The target was an ADF-H domain-containing protein from Euphyllophyta.

Target sequence: MANSASGMAVEDECKLKFLELKAKRNYRFIVFRIEGQQVVVDKLGCPDESYEDFTSSLPSDECRYAVFDFDFITTENCQKSKIFFIAWSPDTSIVRMKMVYASSKRQIQKGIGWNPSRTPSNRPQRNEL

Starting nanobody, numbered sequentially: QVQLQESGGGLVQAGGSLRLSCTASGRTDSGYSMGWFRQAPGKEREFVATVSWSGGSTDYADSVKGRFTISRDNAKNTVYLQMNSLKPEDTAVYYCAALRSYDSRLGLVILYWGQGTQVTVSS

A model of the two together, with the target as the first chain:
Amino acid sequence: MANSASGMAVEDECKLKFLELKAKRNYRFIVFRIEGQQVVVDKLGCPDESYEDFTSSLPSDECRYAVFDFDFITTENCQKSKIFFIAWSPDTSIVRMKMVYASSKRQIQKGIGWNPSRTPSNRPQRNEL
Amino acid sequence: QVQLQESGGGLVQAGGSLRLSCTASGRTDSGYSMGWFRQAPGKEREFVATVSWSGGSTDYADSVKGRFTISRDNAKNTVYLQMNSLKPEDTAVYYCAALRSYDSRLGLVILYWGQGTQVTVSS
């Protein structure tokens, strides 16, 4: 049978949600998973969710990809954020899954338009209001 | 830090057999799962077979089940792919891969690739 997908595809919503995160910052994180022969959106994290909420949402025995928006403050007291790409491959997941996720990582990164050199956003320091 | 060297590729007639080998060197601590992928002209690289470090867990793509057998010799840091009943559609560059857990707490792995070995199956 001919392979109509020619490998691992990336569902359009993955790119659309990542673009939405970058432009609007309306998600703290996006979790992706492989379903059959394509990468799909698995979960969207609300802006008020923490890194711990994100890590708790990851399955202990399955692989996932994700992007996570980290907030930090520079030494010049500027609020900034940086988006990280995360490949979650826990020891308890089956070897084939780990191999397939590791080998497909570039395809999902390309499919969503991931660029590791992207500049963190700036926002002003705020006192209480 | 891990280097993989494949061998055993070549030209074979349909119905024939080949045995691929892949030897790992460098940082070859325990915990490496190993496997094979292949890439035919104009296609994406696809999974073929994998074997856990212990040798007790194997998995195969449906297209090769019953024809290919993966095995390993940990004393030699070598994985083998015995390919029987070869078909023209098995023609591809075969890549050895090694998977190492980099940080178990963070679920991080590193995937190492060999340079590939050509397998050509003529009709």
């Amino acid at each position: 049978m001919a392979n109509s997908a020619s490998g691992m595809a990336v569902e359009d919503e993955c790119k659309l949600k990542f673009l939405e995160l970058k432009a609007k910052r309306n998600y703290r994180f996006i979790v992706f998973r492989i379903e059959g022969q394509q990468v799909v959106v698995d979960k969207l994290g609300c802006p008020d969710e923490s890194y711990e909420d994100f890590t708790s949402s990851l399955p202990s025995d399955e692989c996932r990809y994700a992007v996570f928006d980290f907030d930090f403050i520079t030494t010049e007291n500027c609020q900034k954020s940086k988006i990280f790409f995360i490949a979650w491959s826990p020891d308890t997941s089956i070897v084939r899954m780990k191999m397939v996720y590791a080998s497909s990582k570039r395809q999902i990164q390309k499919g969503i338009g991931w660029n590791p050199s992207r500049t963190p956003s700036n926002r002003p320091q705020r006192n209480e209001l | 830090q891990v280097q993989l060297q494949e061998s055993g590729g070549g030209l074979v007639q349909a119905g024939g057999s080949l045995r691929l080998s892949c030897t790992a060197s460098g940082r070859t601590d325990s915990g490496y799962s190993m496997g094979w992928f292949r890439q035919a002209p104009g296609k994406e690289r696809e999974f073929v077979a994998t074997v856990s470090w212990s040798g007790g867990s194997t998995d195969y793509a449906d297209s090769v089940k019953g024809r290919f057998t993966i095995s390993r010799d940990n004393a030699k840091n070598t994985v083998y792919l015995q390919m029987n009943s070869l078909k023209p559609e098995d023609t591809a560059v075969y890549y050895c891969a090694a998977l190492r857990s980099y940080d178990s707490r963070l679920g991080l792995v590193i995937l190492y690739w060999g340079q590939g070995t050509q397998v050509t199956v003529s009709s």

Every structure and effect on binding below came from computational prediction, not measurement.

## Mutant 1: L106F, G107S, L111M

This triple mutant came out behind the starting design in the prediction. In the binder's CDR3, G107 had made a backbone-to-backbone hydrogen bond with target S89, whereas S107 packed against target W88 and S89 without it. M111 exchanged leucine's contact with target S103 for M99 and kept A102, while position 106 stayed peripheral. Losing the hydrogen bond may have been the cost, but no substitution was isolated. The starting design remained the parent.

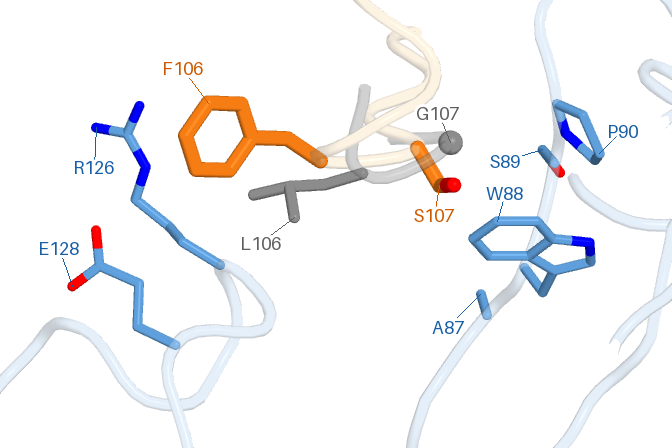
G107S and L106F near target W88, S89, R126 and E128, with old side chains gray, new ones orange and target residues blue. These views use one predicted model apiece and draw its polar contacts as dashes; the description keeps to bonds found in a majority of the models.

## Mutant 2: L99I

L99I was predicted to bind far more weakly than the parent. The CDR3 leucine had rested on K98 and M99 in a target helix, and with isoleucine no reliable complex emerged. Both side chains are hydrophobic and equal in size, so isoleucine's branching next to the backbone may have spoiled the fit or the loop's shape.

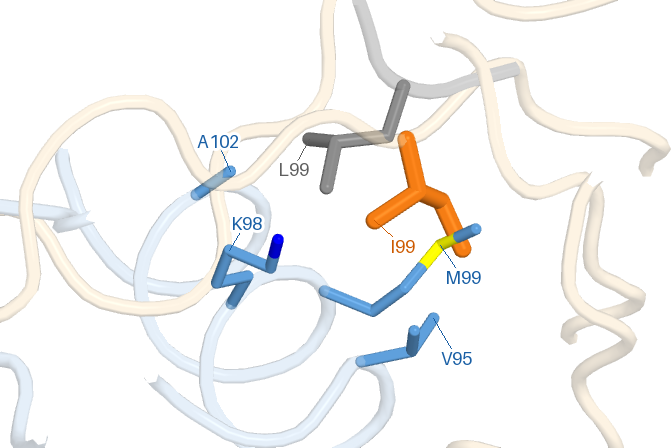
L99I laid onto the parent's pose, with target V95, K98, M99 and A102.

## Mutant 3: S52R, S104L, L108F

Predicted affinity was much lower with these substitutions, and the binder could not be placed with confidence. CDR2 S52 had only grazed target V95, as CDR3 L108 had target A87 and S89. Binder S104 had hydrogen-bonded to target D91, which a leucine side chain cannot do, though added bulk at the other sites could also have mattered.

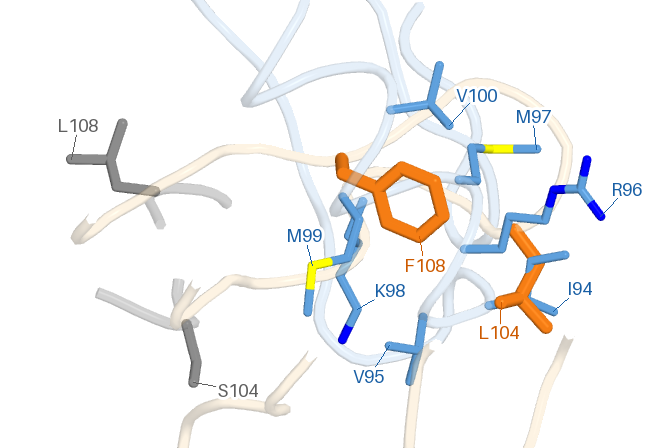
L108F and S104L laid onto the parent's pose, beside target I94 through V100.

## Mutant 4: S33F, R105I, V109A

This combination was expected to hurt binding severely. In CDR1, S33 had packed on target V95, but F33 found no stable contact, nor did I105 in CDR3. The binder shifted, leaving A109 on target F72 where valine had met S89. The hydrogen bonds from binder S101 to target D91 and binder G107 to target S89 disappeared, as did binder E44's contact with target G7.

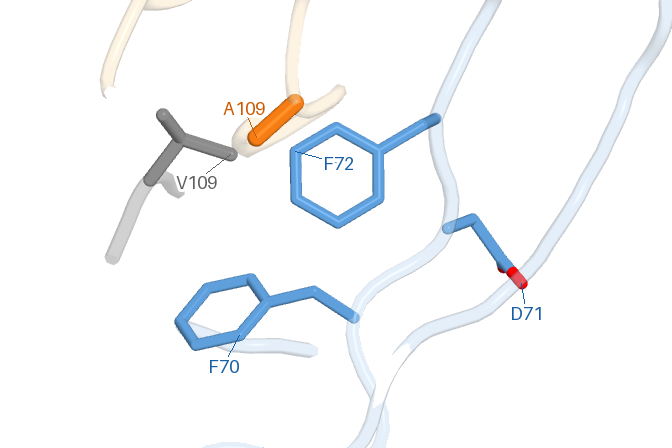
V109A, with the old binder laid onto the new pose, near target F70, D71 and F72.

## Mutant 5: G107K

G107K fell far behind the parent in the prediction. Glycine had paired its backbone with target S89, while the lysine mutant had no dependable binding mode. Glycine allows close approach and backbone angles that other residues disfavor, and the loop may have needed either.

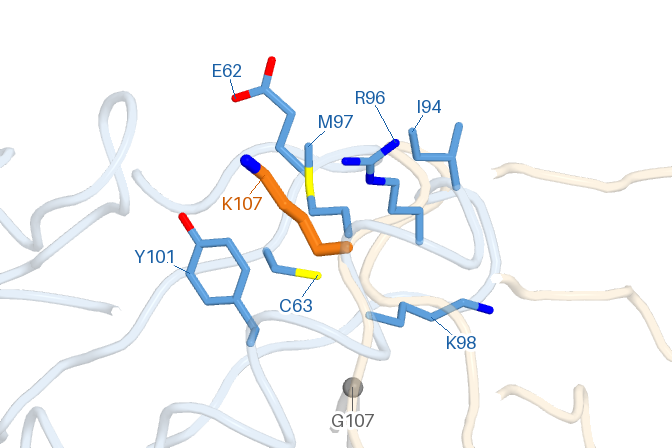
G107K laid onto the parent's pose, with target E62, C63, K98 and Y101.

## Mutant 6: L111R

Arginine at binder position 111 was expected to reduce affinity sharply. Leucine had covered target A102 and S103, and its replacement gave no convincing complex. Those small helical residues offer no countercharge, so burying arginine against them was probably costly.

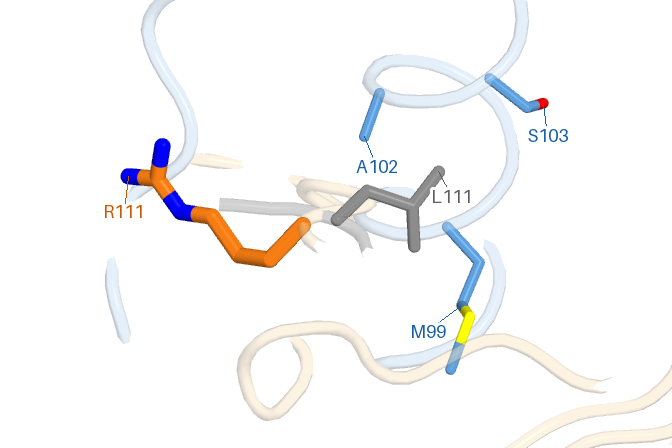
L111R laid onto the parent's pose, facing target M99, A102 and S103.

## Mutant 7: V109L

With V109L, predicted affinity dropped steeply. The CDR3 valine had packed against target S89, and leucine left the binder's placement uncertain. That contact alone did not explain so large an effect, though valine's compact shape may have supported the loop.

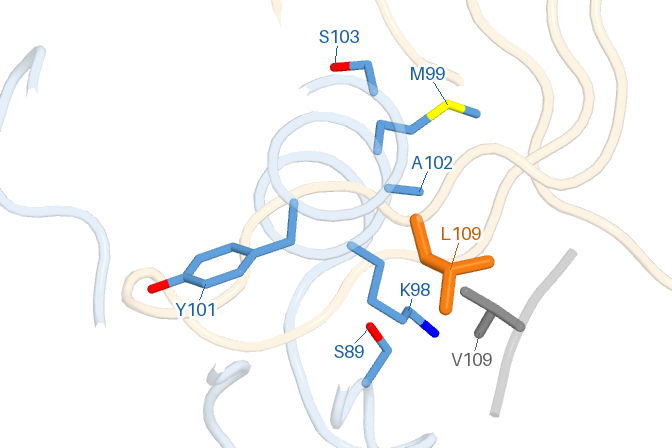
V109L laid onto the parent's pose, near target S89, K98, Y101 and A102.

## Mutant 8: G107M

G107M was predicted to bind much more weakly, with no trustworthy pose replacing the one that paired glycine with target S89. Methionine is uncharged, so charge alone was unlikely to explain the lysine result. Together with the bond lost by serine, this suggested that the position tolerated side chains poorly.

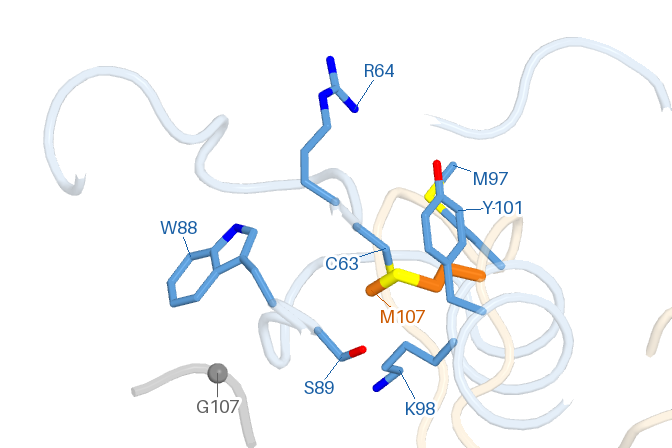
G107M laid onto the parent's pose, with target W88, S89, K98 and Y101.

## Mutant 9: S33N, A97S, L111F

These substitutions came out ahead in the prediction, and the mutant became the new parent. F111 kept leucine's contacts with target A102 and S103 and also reached M99. N33 still packed on target V95, and CDR3 S97, like alanine, only brushed target M99. The broad aromatic ring at 111 was a plausible source of the gain, although it was not tested alone.

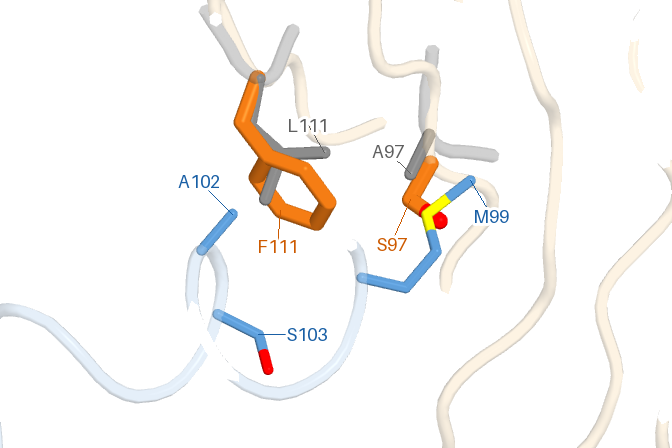
L111F and A97S beside target M99, A102 and S103.

## Mutant 10: N33S

Reverting position 33 left predicted affinity essentially unchanged. Serine met target V95 just as asparagine had, although binder E44 lost its contact with target S6. Either small polar residue appeared to serve, which pointed to positions 97 or 111 for the preceding gain. The parent kept N33.

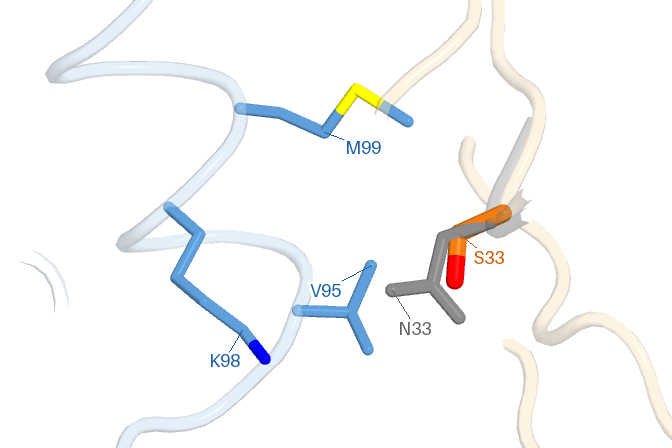
N33S with target V95, K98 and M99.

## Mutant 11: S52A, S97A, L99P

This mutant was expected to reduce affinity greatly, and it produced no credible complex. Binder S52 and S97 had made only marginal contacts, whereas L99 had packed on target K98 and M99. Proline would remove much of that packing and constrain the CDR3 backbone, making it the likeliest cause, though not an isolated one.

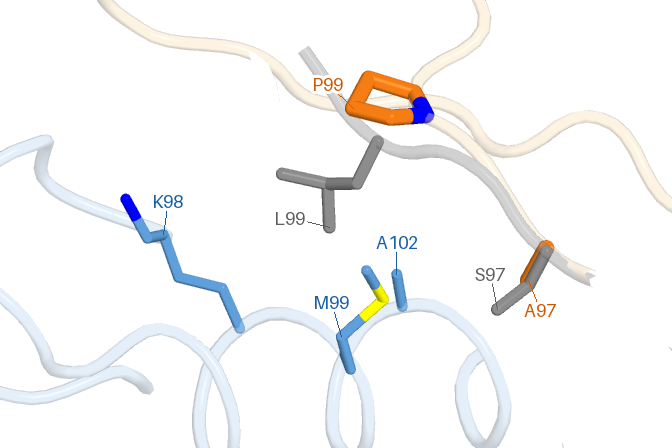
L99P and S97A laid onto the parent's pose, with target K98, M99 and A102.

## Mutant 12: S52T, R105Y, F111H

The prediction put this set far behind the parent, with no well-defined pose. Binder S52 and R105 had sat at the fringes of target V95 and W88, respectively, while F111 had covered target M99, A102 and S103. The more polar histidine ring may have suited that patch poorly, but the other substitutions could have contributed.

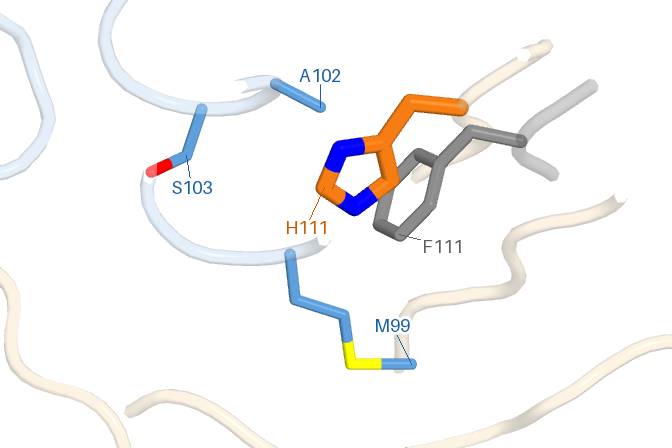
F111H opposite target M99, A102 and S103.

## Mutant 13: S97M

S97M was predicted to bind more tightly and was carried forward as the parent. Where serine had scarcely reached target M99, the longer, flexible methionine packed against it, probably filling spare space with nonpolar surface. Binder T50 also gained contact with target M99, and binder S101 packed against target D91. The gain came despite losing binder S104's hydrogen bond to target D91 and the contacts of binder V109 and E44 with target S89 and S6, respectively.

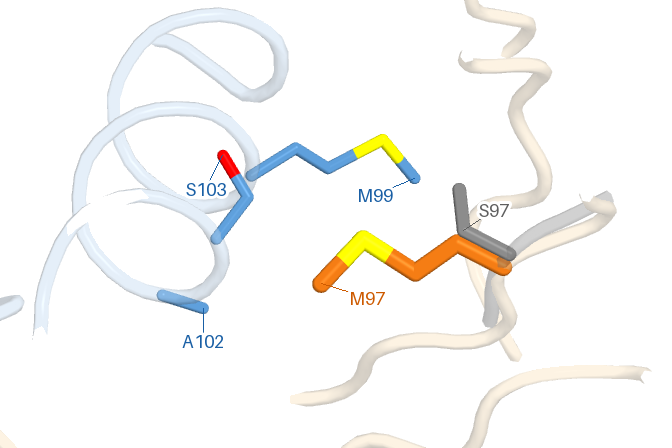
S97M with target M99, A102 and S103.

## Mutant 14: N33F

N33F was expected to hurt binding. Asparagine had rested on target V95, but phenylalanine packed on target Y51, F70, F84 and I86 in a different pose. As in mutant 4, the ring may have been too large for the original site, and its new hydrophobic contacts apparently did not compensate.

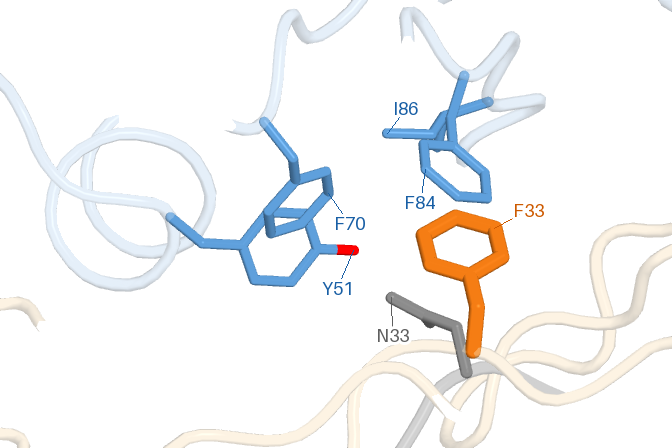
N33F, with the old binder laid onto the new pose, among target Y51, F70, F84 and I86.

## Mutant 15: L99Q, S104I, L106Y

Predicted affinity was far lower for this mutant, whose position on the target remained unresolved. Binder S104 and L106 had only skimmed the target around W88. Glutamine replaced the leucine that had packed on target K98 and M99, so the loss of that fit was a reasonable suspect, though the substitutions were not separated.

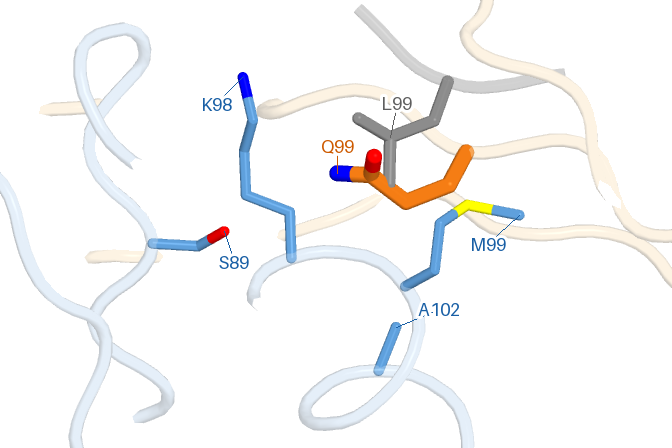
L99Q laid onto the parent's pose, near target S89, K98, M99 and A102.

## Overall best design

Mutant 13 was the best design, carrying S33N, A97M and L111F relative to the start. It came out far ahead of the starting nanobody in the prediction, with a confidently modelled interface.

Final sequence: QVQLQESGGGLVQAGGSLRLSCTASGRTDSGYNMGWFRQAPGKEREFVATVSWSGGSTDYADSVKGRFTISRDNAKNTVYLQMNSLKPEDTAVYYCMALRSYDSRLGLVIFYWGQGTQVTVSS

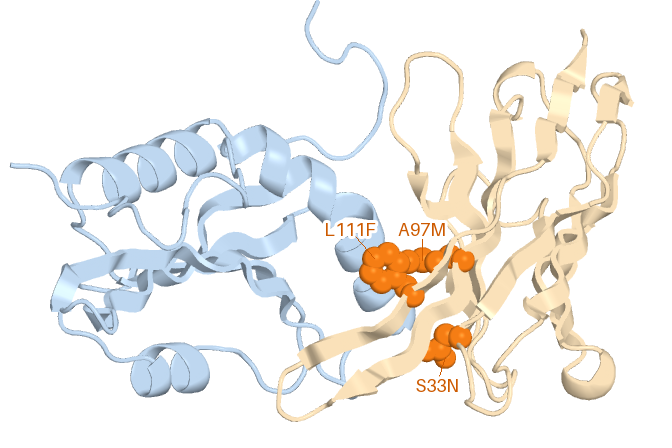
The whole final complex, with the target pale blue, the binder pale orange and side chains differing from the start as orange spheres.

## What the predictions favored

The predictions favored nonpolar packing along the target's helical stretch from V95 to S103. Target M99 was central, met by binder F37, T50, M97 and L99. Methionine at 97 was the only gain isolated to one substitution, and leucine at 99 appeared to need its exact shape. Position 111 suited leucine or phenylalanine over target A102, and position 33 suited serine or asparagine beside target V95. Framework F47 covered target R96 and V100, and W113 covered target S103.

Polar contacts surrounded this core. Target R96 formed a salt bridge with binder D59 and a hydrogen bond with the backbone of binder Y60. Binder S101 hydrogen-bonded to target D91, and binder E44 to target Q107, though none of these binder residues was varied. Pairing with the backbone of target S89 appeared to need glycine at binder position 107.

The predictions argued against side chains at binder position 107, replacing L99, arginine at 111, leucine at 109 and phenylalanine at 33. They favored keeping the apparent shape of CDR3 while adding hydrophobic reach toward target M99.